Q: What surface does this nanobody cover on its target, diadenosine hexaphosphate hydrolase from Rhodobacterales?

Target sequence: MTEGLMKTWTDLVQPLLRRPRQLQVAAICYRDAPLGRQVLLITSRGTGRWIVPKGWPIDGLNAVEAALQEAWEEAGVKARVERAEPAGHFDYDKRHDEGYETPVEAHVFKVCIDRLEDSYPEAGERDRQWFTPEEAANRVQEPGLQAILRQM

Starting nanobody: QVQLVESGGGLVQAGASLRLSCAASGSIFTLLWAAIGWYRQAPGKQRELVAAIVLYDGATNYADSVKGRFTISRDRAKNMVYLQMNSLKPEDTAVYYCNFGLEQRGELTESWGQGTQVTVSS

Backbone model:
Amino acid sequence: MTEGLMKTWTDLVQPLLRRPRQLQVAAICYRDAPLGRQVLLITSRGTGRWIVPKGWPIDGLNAVEAALQEAWEEAGVKARVERAEPAGHFDYDKRHDEGYETPVEAHVFKVCIDRLEDSYPEAGERDRQWFTPEEAANRVQEPGLQAILRQM
Amino acid sequence: QVQLVESGGGLVQAGASLRLSCAASGSIFTLLWAAIGWYRQAPGKQRELVAAIVLYDGATNYADSVKGRFTISRDRAKNMVYLQMNSLKPEDTAVYYCNFGLEQRGELTESWGQGTQVTVSS
Repeated sequence: MTEGLMKTWTDLVQPLLRRPRQLQVAAICYRDAPLGRQVLLITSRGTGRWIVPKGWPIDGLNAVEAALQEAWEEAGVKARVERAEPAGHFDYDKRHDEGYETPVEAHVFKVCIDRLEDSYPEAGERDRQWFTPEEAANRVQEPGLQAILRQM
Repeated sequence: QVQLVESGGGLVQAGASLRLSCAASGSIFTLLWAAIGWYRQAPGKQRELVAAIVLYDGATNYADSVKGRFTISRDRAKNMVYLQMNSLKPEDTAVYYCNFGLEQRGELTESWGQGTQVTVSS
């Protein structure tokens, strides 16, 4: 047990790193086709709404790595971390299984993908579809995400 | 490996202020599980953490001995972390070290600067 006068990493830093954070990471996965840029949307499991891949921070991964891990698990995206760029953030109210909502800030990274795979962890649990940036913006509900998508 | 260089130390009178700077190398502000801390070590004493900031979101914490007097901050564009030290006391005299820590799967990896001397005369 450490005396209260001496402070260490465990005393001052670990509580900050291990606190619940209302922060998620999200990926706008895109490709450039001859007829223009397309972005990938997926459906949420609960309501079936069009969203981008997103999730909570993952121990051991930086923000971009976590966003791309979610894009792999939820959408089958393969992409290189070094090709991702920050693309802003948006806020939303996350509904929990218990019925309450909490405000969450989603930090967005855009990435040109290498490919989509057909076999991935959440295959069959969500639809995925390509849209133009404008069509994607019209499909999602969050104003901040709409704005980010329209700038794609 | 993150490299750290401190600056801003010196000799001042009690009650004065100093600002310490820590220049870091590399892209550290995308790291969700990393923090920079300012440690200090007085002669004959153990090194102690006095202020820390989580690099990704800017959350801070302080040792009781410096709360209200010291402020840690970050500048993402300049890859810098600062320690503003106000109302300095002789007991704040120490070598101050900038520390980068990254925690992964319960393991802490650290990098240290070479230190900067702060001397507060009565």

A: Numbering each chain sequentially, it covers a helical stretch bearing the target's Trp9, Leu12, Val13, Leu16 and Leu17, the neighbouring Arg18, Arg19 and Arg21, the loop from Pro57 to Asn62, and Ala63 with the nearby strand residues Leu23 and His107. All structures and binding effects here are computed, and however plausible, none is measured.

Q: The opening round changes the binder's Tyr56 to Gln, in CDR2. What happens?

A: Predicted affinity decreases sharply. Tyr56 lies against the target's Leu23, Ala63 and His107 and hydrogen-bonds to that histidine. Glutamine can hydrogen-bond too, but lacks the broad ring, which may be why the variant finds no reliable placement.

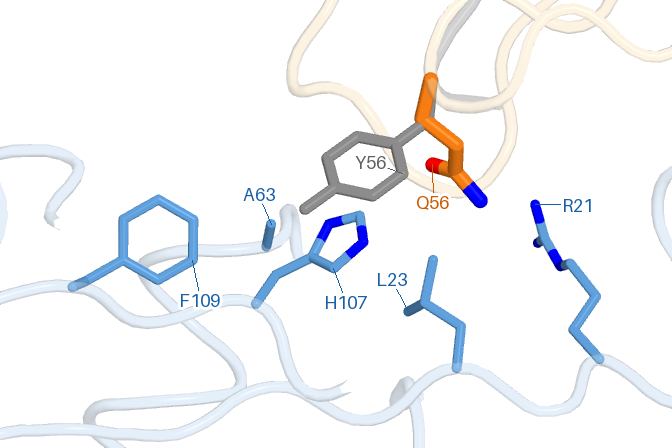
Tyr56 to Gln, laid onto the earlier pose near target Leu23, Ala63 and His107, with the old side chain gray, the new orange and target residues blue. These views use one predicted model apiece and draw its polar contacts as dashes; the text follows the consensus of the predictions, so the two can differ.

Q: What about Thr30 to Ser, Trp33 to Asn and Glu103 to Leu together?

A: A large predicted loss, with the binding arrangement left uncertain. Thr30 bonds backbone to backbone with the target's Ala63, which serine could still do. However, asparagine cannot match Trp33's coverage of target Pro57, Ile58 and Asp59, and leucine cannot form Glu103's salt bridge to target Arg18. Their separate effects are unknown.

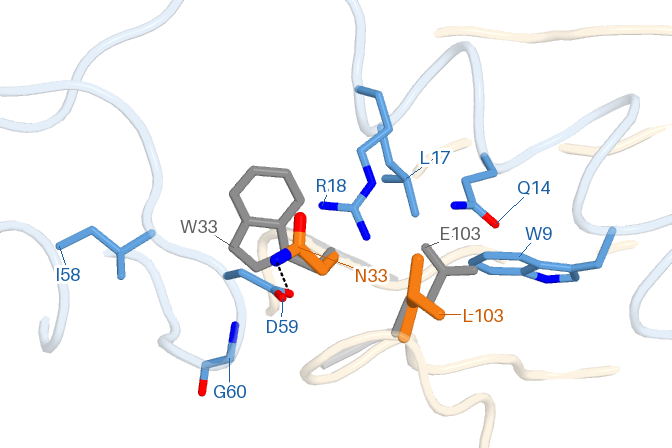
Trp33 to Asn and Glu103 to Leu, with target Arg18, Ile58 and Asp59.

Q: And Ala35 to Arg, in CDR1?

A: Predicted affinity falls steeply. The small Ala35 rests against the target's Trp9. A long, charged side chain probably fits this hydrophobic spot poorly, though no dependable structure shows how.

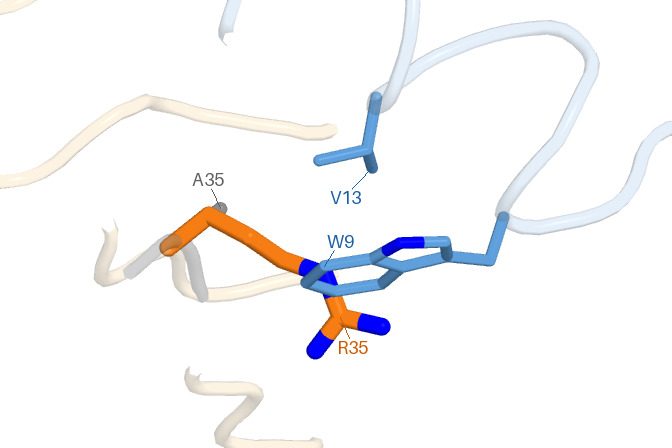
Ala35 to Arg, laid onto the earlier pose beside target Trp9 and Val13.

Q: How does Trp33 to Leu fare alone?

A: It brings a large predicted loss and no settled pose. Besides covering the target's loop, Trp33 hydrogen-bonds to the backbone at Ile58 and Leu61. Leucine is smaller and has no side-chain donor, so hydrophobic character alone seems insufficient.

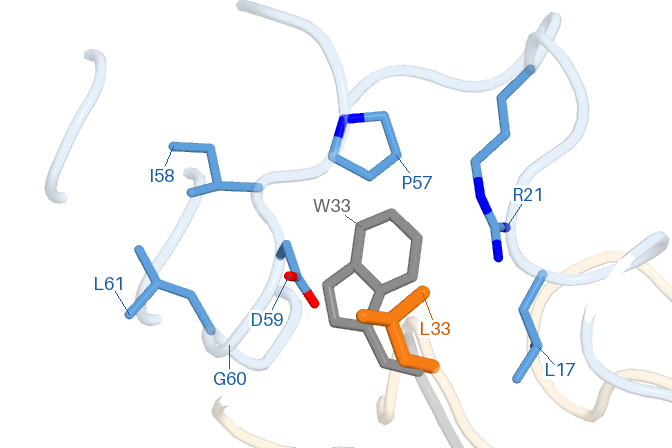
Trp33 to Leu beside the target loop from Pro57 to Leu61.

Q: Next come Ala34 to Ser, Asp57 to Asn and Gln104 to Leu.

A: Predicted affinity decreases greatly, and the placement becomes doubtful. Ala34 only grazes the target's Leu17. The binder's Asp57 forms salt bridges with target Arg19 and Arg21, which neutral asparagine cannot, while leucine cannot repeat Gln104's hydrogen bond to the target's Gly60 backbone. Lost charge is a plausible but unisolated cause.

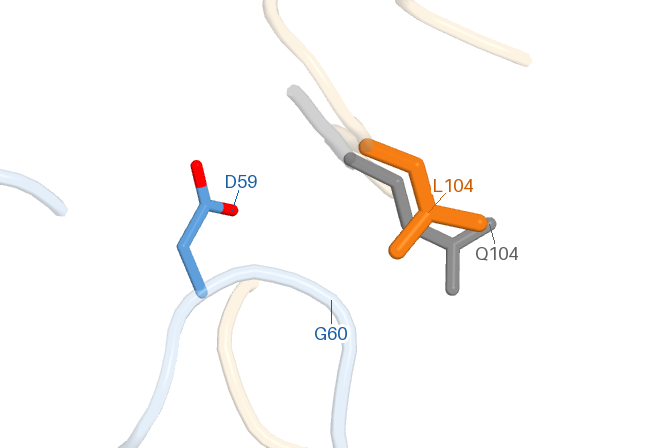
Gln104 to Leu, laid onto the earlier pose near target Asp59 and Gly60.

Q: What does Leu32 to Tyr do in CDR1?

A: The predicted loss is large. Leu32 nestles against the target's Pro57, Asn62 and Ala63, its backbone bonded to Arg21. Tyrosine's hydroxyl may be hard to accommodate there, but the variant's pose is too uncertain to tell.

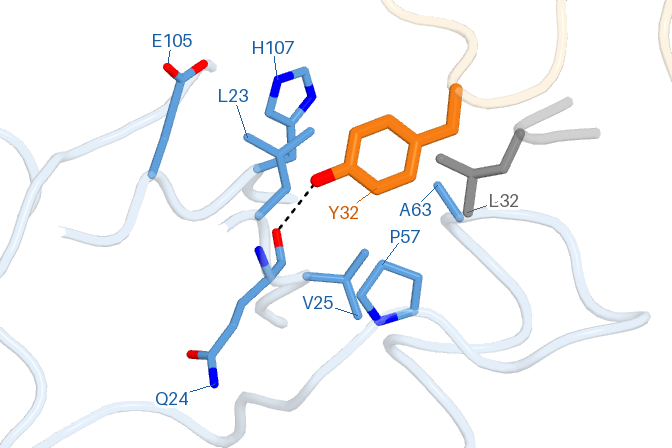
Leu32 to Tyr among target Leu23, Val25, Pro57 and Ala63.

Q: Suppose the round combines Trp33 to Val, Val54 to Ile and Arg105 to Lys?

A: Predicted affinity drops far, with no trustworthy complex. Isoleucine keeps the hydrophobic character Val54 offers the target's Leu16 and Leu17, and Arg105 bonds to target Asp59 through its backbone, which lysine shares. Removing the Trp33 ring is the likeliest cause, given the leucine result. The starting design remains the running best.

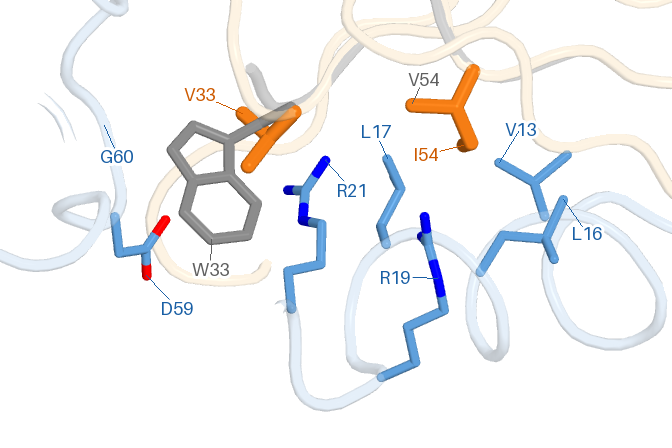
Trp33 to Val and Val54 to Ile, laid onto the earlier pose near target Leu16, Leu17 and Asp59.

Q: What follows from Leu32 to Phe, Ala52 to Pro and Gly101 to Phe?

A: A predicted gain, and all three carry forward into the running best. Phe32 keeps leucine's contacts and reaches the target's Leu23 and Val25, a nonpolar setting that may suit it better than tyrosine. Pro52 presses against target Val13, which alanine only brushed. In CDR3, Phe101 covers target Trp9 and Val13, where glycine hardly made contact.

Elsewhere, Thr30 gains contact with target Asn62, Ala35 leaves Trp9, and Trp33 loses its hydrogen bonds while still covering the loop. Added hydrophobic burial probably outweighs those losses, but no single substitution can take the credit.

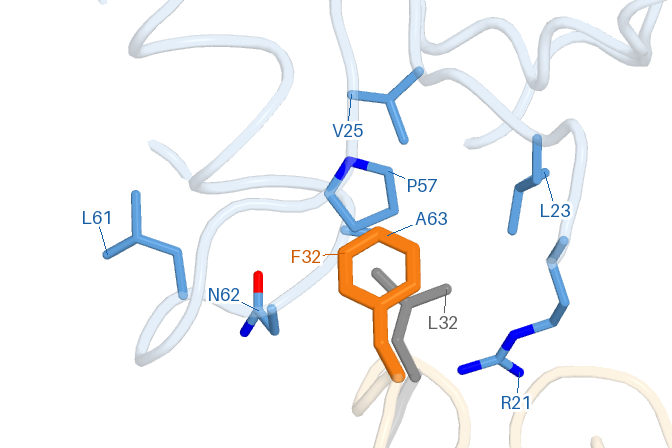
Leu32 to Phe with target Arg21, Leu23, Val25, Pro57 and Ala63.

Q: From there, what about Leu31 to Tyr, Phe32 to Thr and Pro52 to Val?

A: Predicted affinity decreases heavily, and no clear pose emerges. Leu31 only skims the target's Asn62, and Pro52 meets Val13. Threonine is probably too short to reach Leu23 and Val25 as Phe32 does, though the other substitutions may contribute.

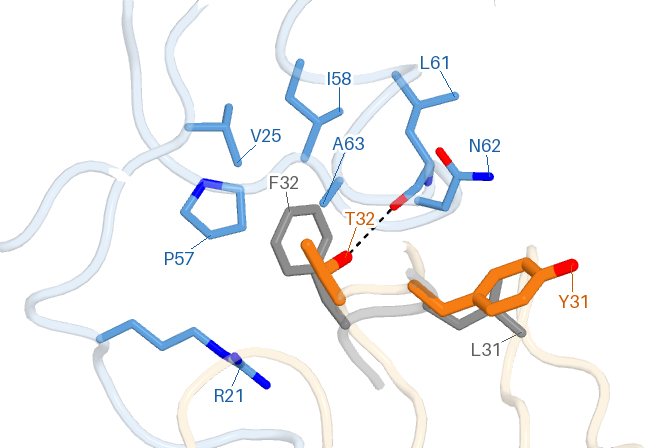
Phe32 to Thr and Leu31 to Tyr near target Val25, Pro57 and Asn62.

Q: And Tyr56 to Leu by itself?

A: That gives a large predicted loss and an unreliable placement. Leucine could suit the target's Leu23 and Ala63, but its side chain cannot hydrogen-bond to His107. Together with the glutamine result, this suggests the site favors a ring and a polar tip combined.

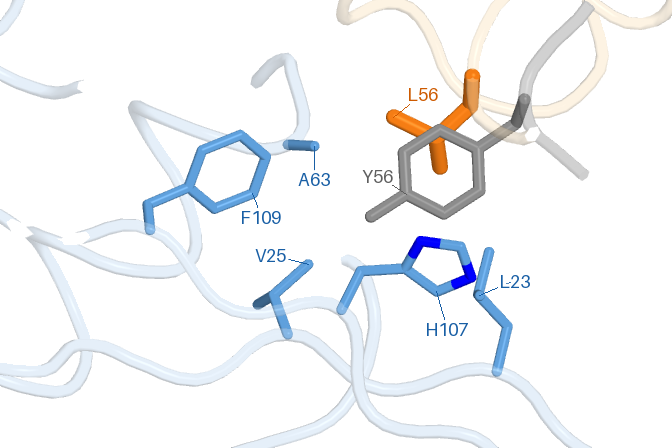
Tyr56 to Leu beside target Leu23, Ala63 and His107.

Q: How do Pro52 to His, Asp57 to Gly and Ala59 to Gly turn out?

A: Predicted affinity is much lower, and the arrangement is unresolved. Histidine puts a bulkier, polar ring where Pro52 meets the target's Val13. Glycine removes Asp57's charge beside target Arg19 and Arg21, while Ala59 only brushes Leu16 and Arg19. Any could matter, and the added glycines may also loosen CDR2.

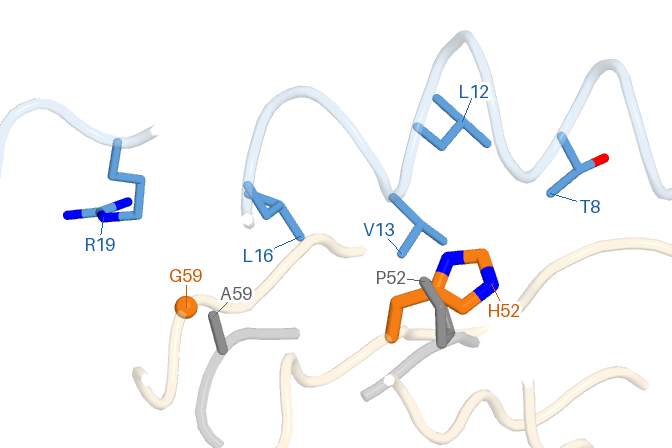
Pro52 to His and Ala59 to Gly near target Val13, Leu16 and Arg19.

Q: What about Gln104 to Arg, in CDR3?

A: Predicted affinity is essentially unchanged. Both side chains lie against the target's Gly60, and arginine gains no salt bridge with nearby target Asp59. The running best keeps glutamine.

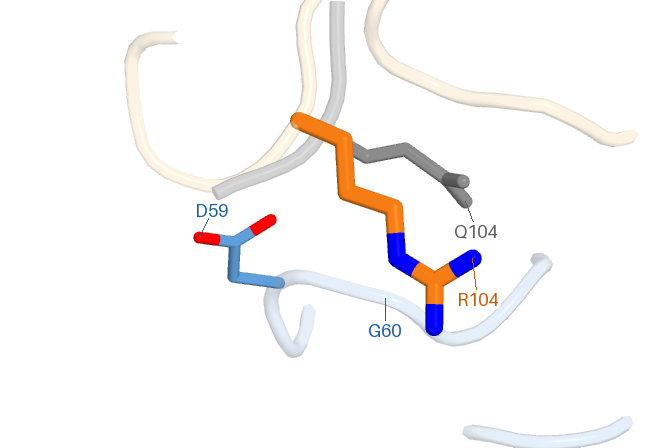
Gln104 to Arg beside target Asp59 and Gly60.

Q: And Thr30 to Tyr, in CDR1?

A: Predicted affinity increases, so Tyr30 joins the running best. It preserves threonine's contact with the target's Asn62 and the backbone hydrogen bond to Ala63, while also resting against Ala63 and reaching Phe109. The larger aromatic side chain probably helps by covering surface that threonine cannot reach.

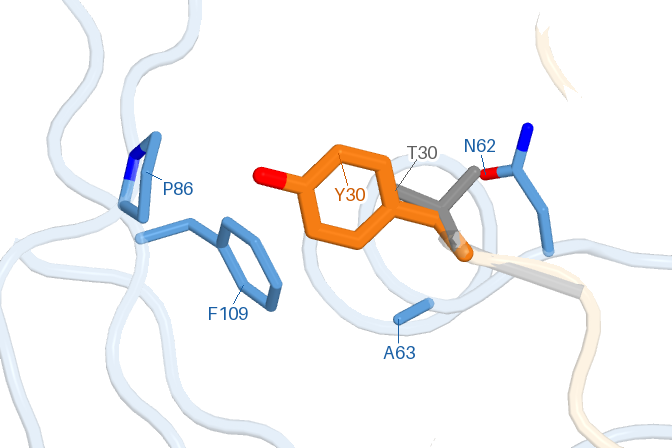
Thr30 to Tyr with target Asn62, Ala63, Pro86 and Phe109.

Q: What comes of Ala35 to Tyr, Tyr56 to Leu and Leu108 to Phe?

A: A large predicted loss. Tyr35 hydrogen-bonds to the target's Trp9 and lies against Trp9 and Val13, where alanine by now only grazes Val13 and Leu17. But Leu56, while retaining target Leu23 and Ala63, loses His107, and Phe108 gives up leucine's steady contact with Trp9.

CDR1's contacts also shift: Tyr30 trades packing with target Ala63 for Val64 and Pro86, Phe32 gains Ala66 but loses its backbone bond to Arg21, and Trp33 leaves Ile58. Leu56 is a likely contributor, given its earlier result alone.

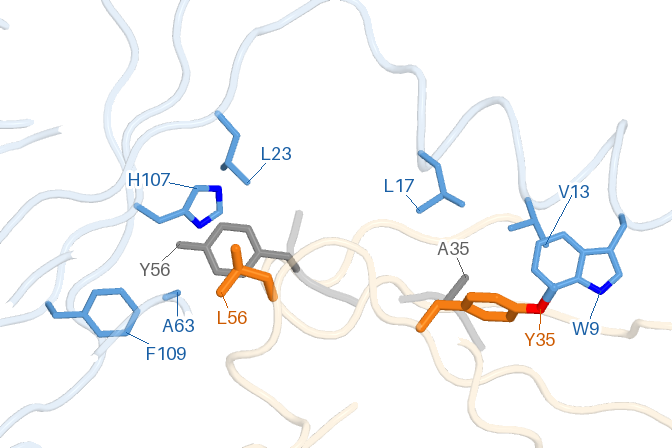
Tyr56 to Leu and Ala35 to Tyr with target Trp9, Val13, Leu23 and His107.

Q: What about Phe32 to Asp, Trp33 to Asn and Tyr56 to Ala?

A: Predicted affinity decreases drastically, leaving no credible pose. The rings that meet the target's Val25, the Pro57 loop and His107 all disappear, and aspartate brings charge to a largely nonpolar site. Each probably costs something, in unknown shares.

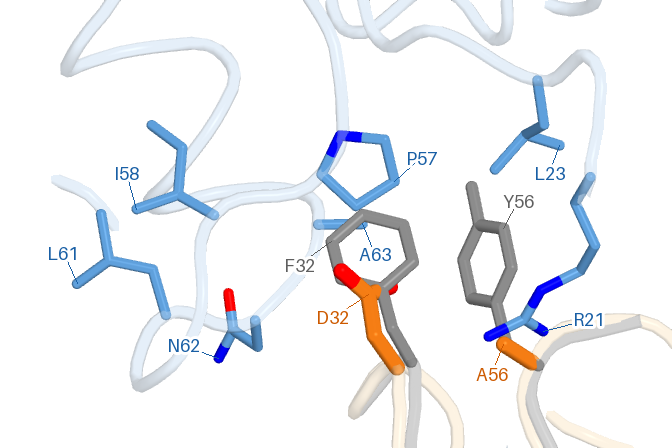
Phe32 to Asp and Tyr56 to Ala, laid onto the earlier pose near target Leu23, Pro57 and Ala63.

Q: Which design is best overall?

A: The one carrying Thr30 to Tyr, Leu32 to Phe, Ala52 to Pro and Gly101 to Phe. It shows a predicted gain over the start, with a moderately confident modelled interface.

Its sequence: QVQLVESGGGLVQAGASLRLSCAASGSIFYLFWAAIGWYRQAPGKQRELVAPIVLYDGATNYADSVKGRFTISRDRAKNMVYLQMNSLKPEDTAVYYCNFFLEQRGELTESWGQGTQVTVSS

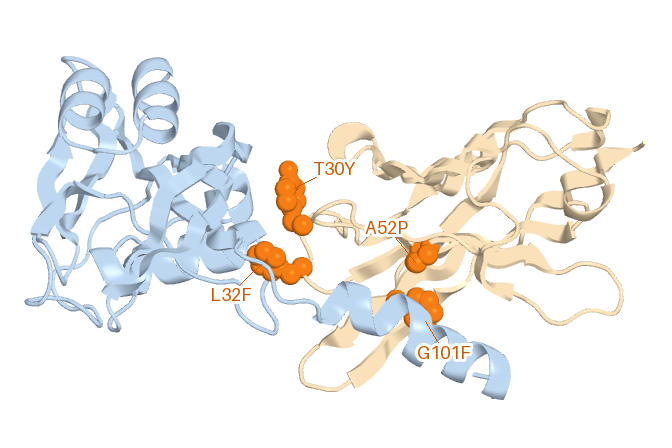
The final complex, target pale blue and binder pale orange, with side chains that differ from the start as orange spheres.

Q: So what does this target want from a binder?

A: The predictions favor aromatic side chains around the target's Pro57 loop and neighbouring strands: Tyr30 reaching Phe109, Phe32 against Leu23 and Val25, Trp33 across the loop, and Tyr56 bonded to His107. Single substitutions support Tyr30, Trp33 and Tyr56 most directly.

On the target's helical stretch, they favor hydrophobic cover from the binder's Leu49, Pro52, Val54, Phe101 and Leu108. The binder's acidic Asp57 and Glu103 complement target Arg19, Arg21 and Arg18, although neither is tested alone. Position 104 accepts glutamine or arginine.

They disfavor smaller, nonaromatic replacements for the binder's Trp33 or Tyr56, arginine at 35, and tyrosine at 32. On evidence from combined substitutions only, small polar residues at 32 and removal of those acidic charges also look best avoided.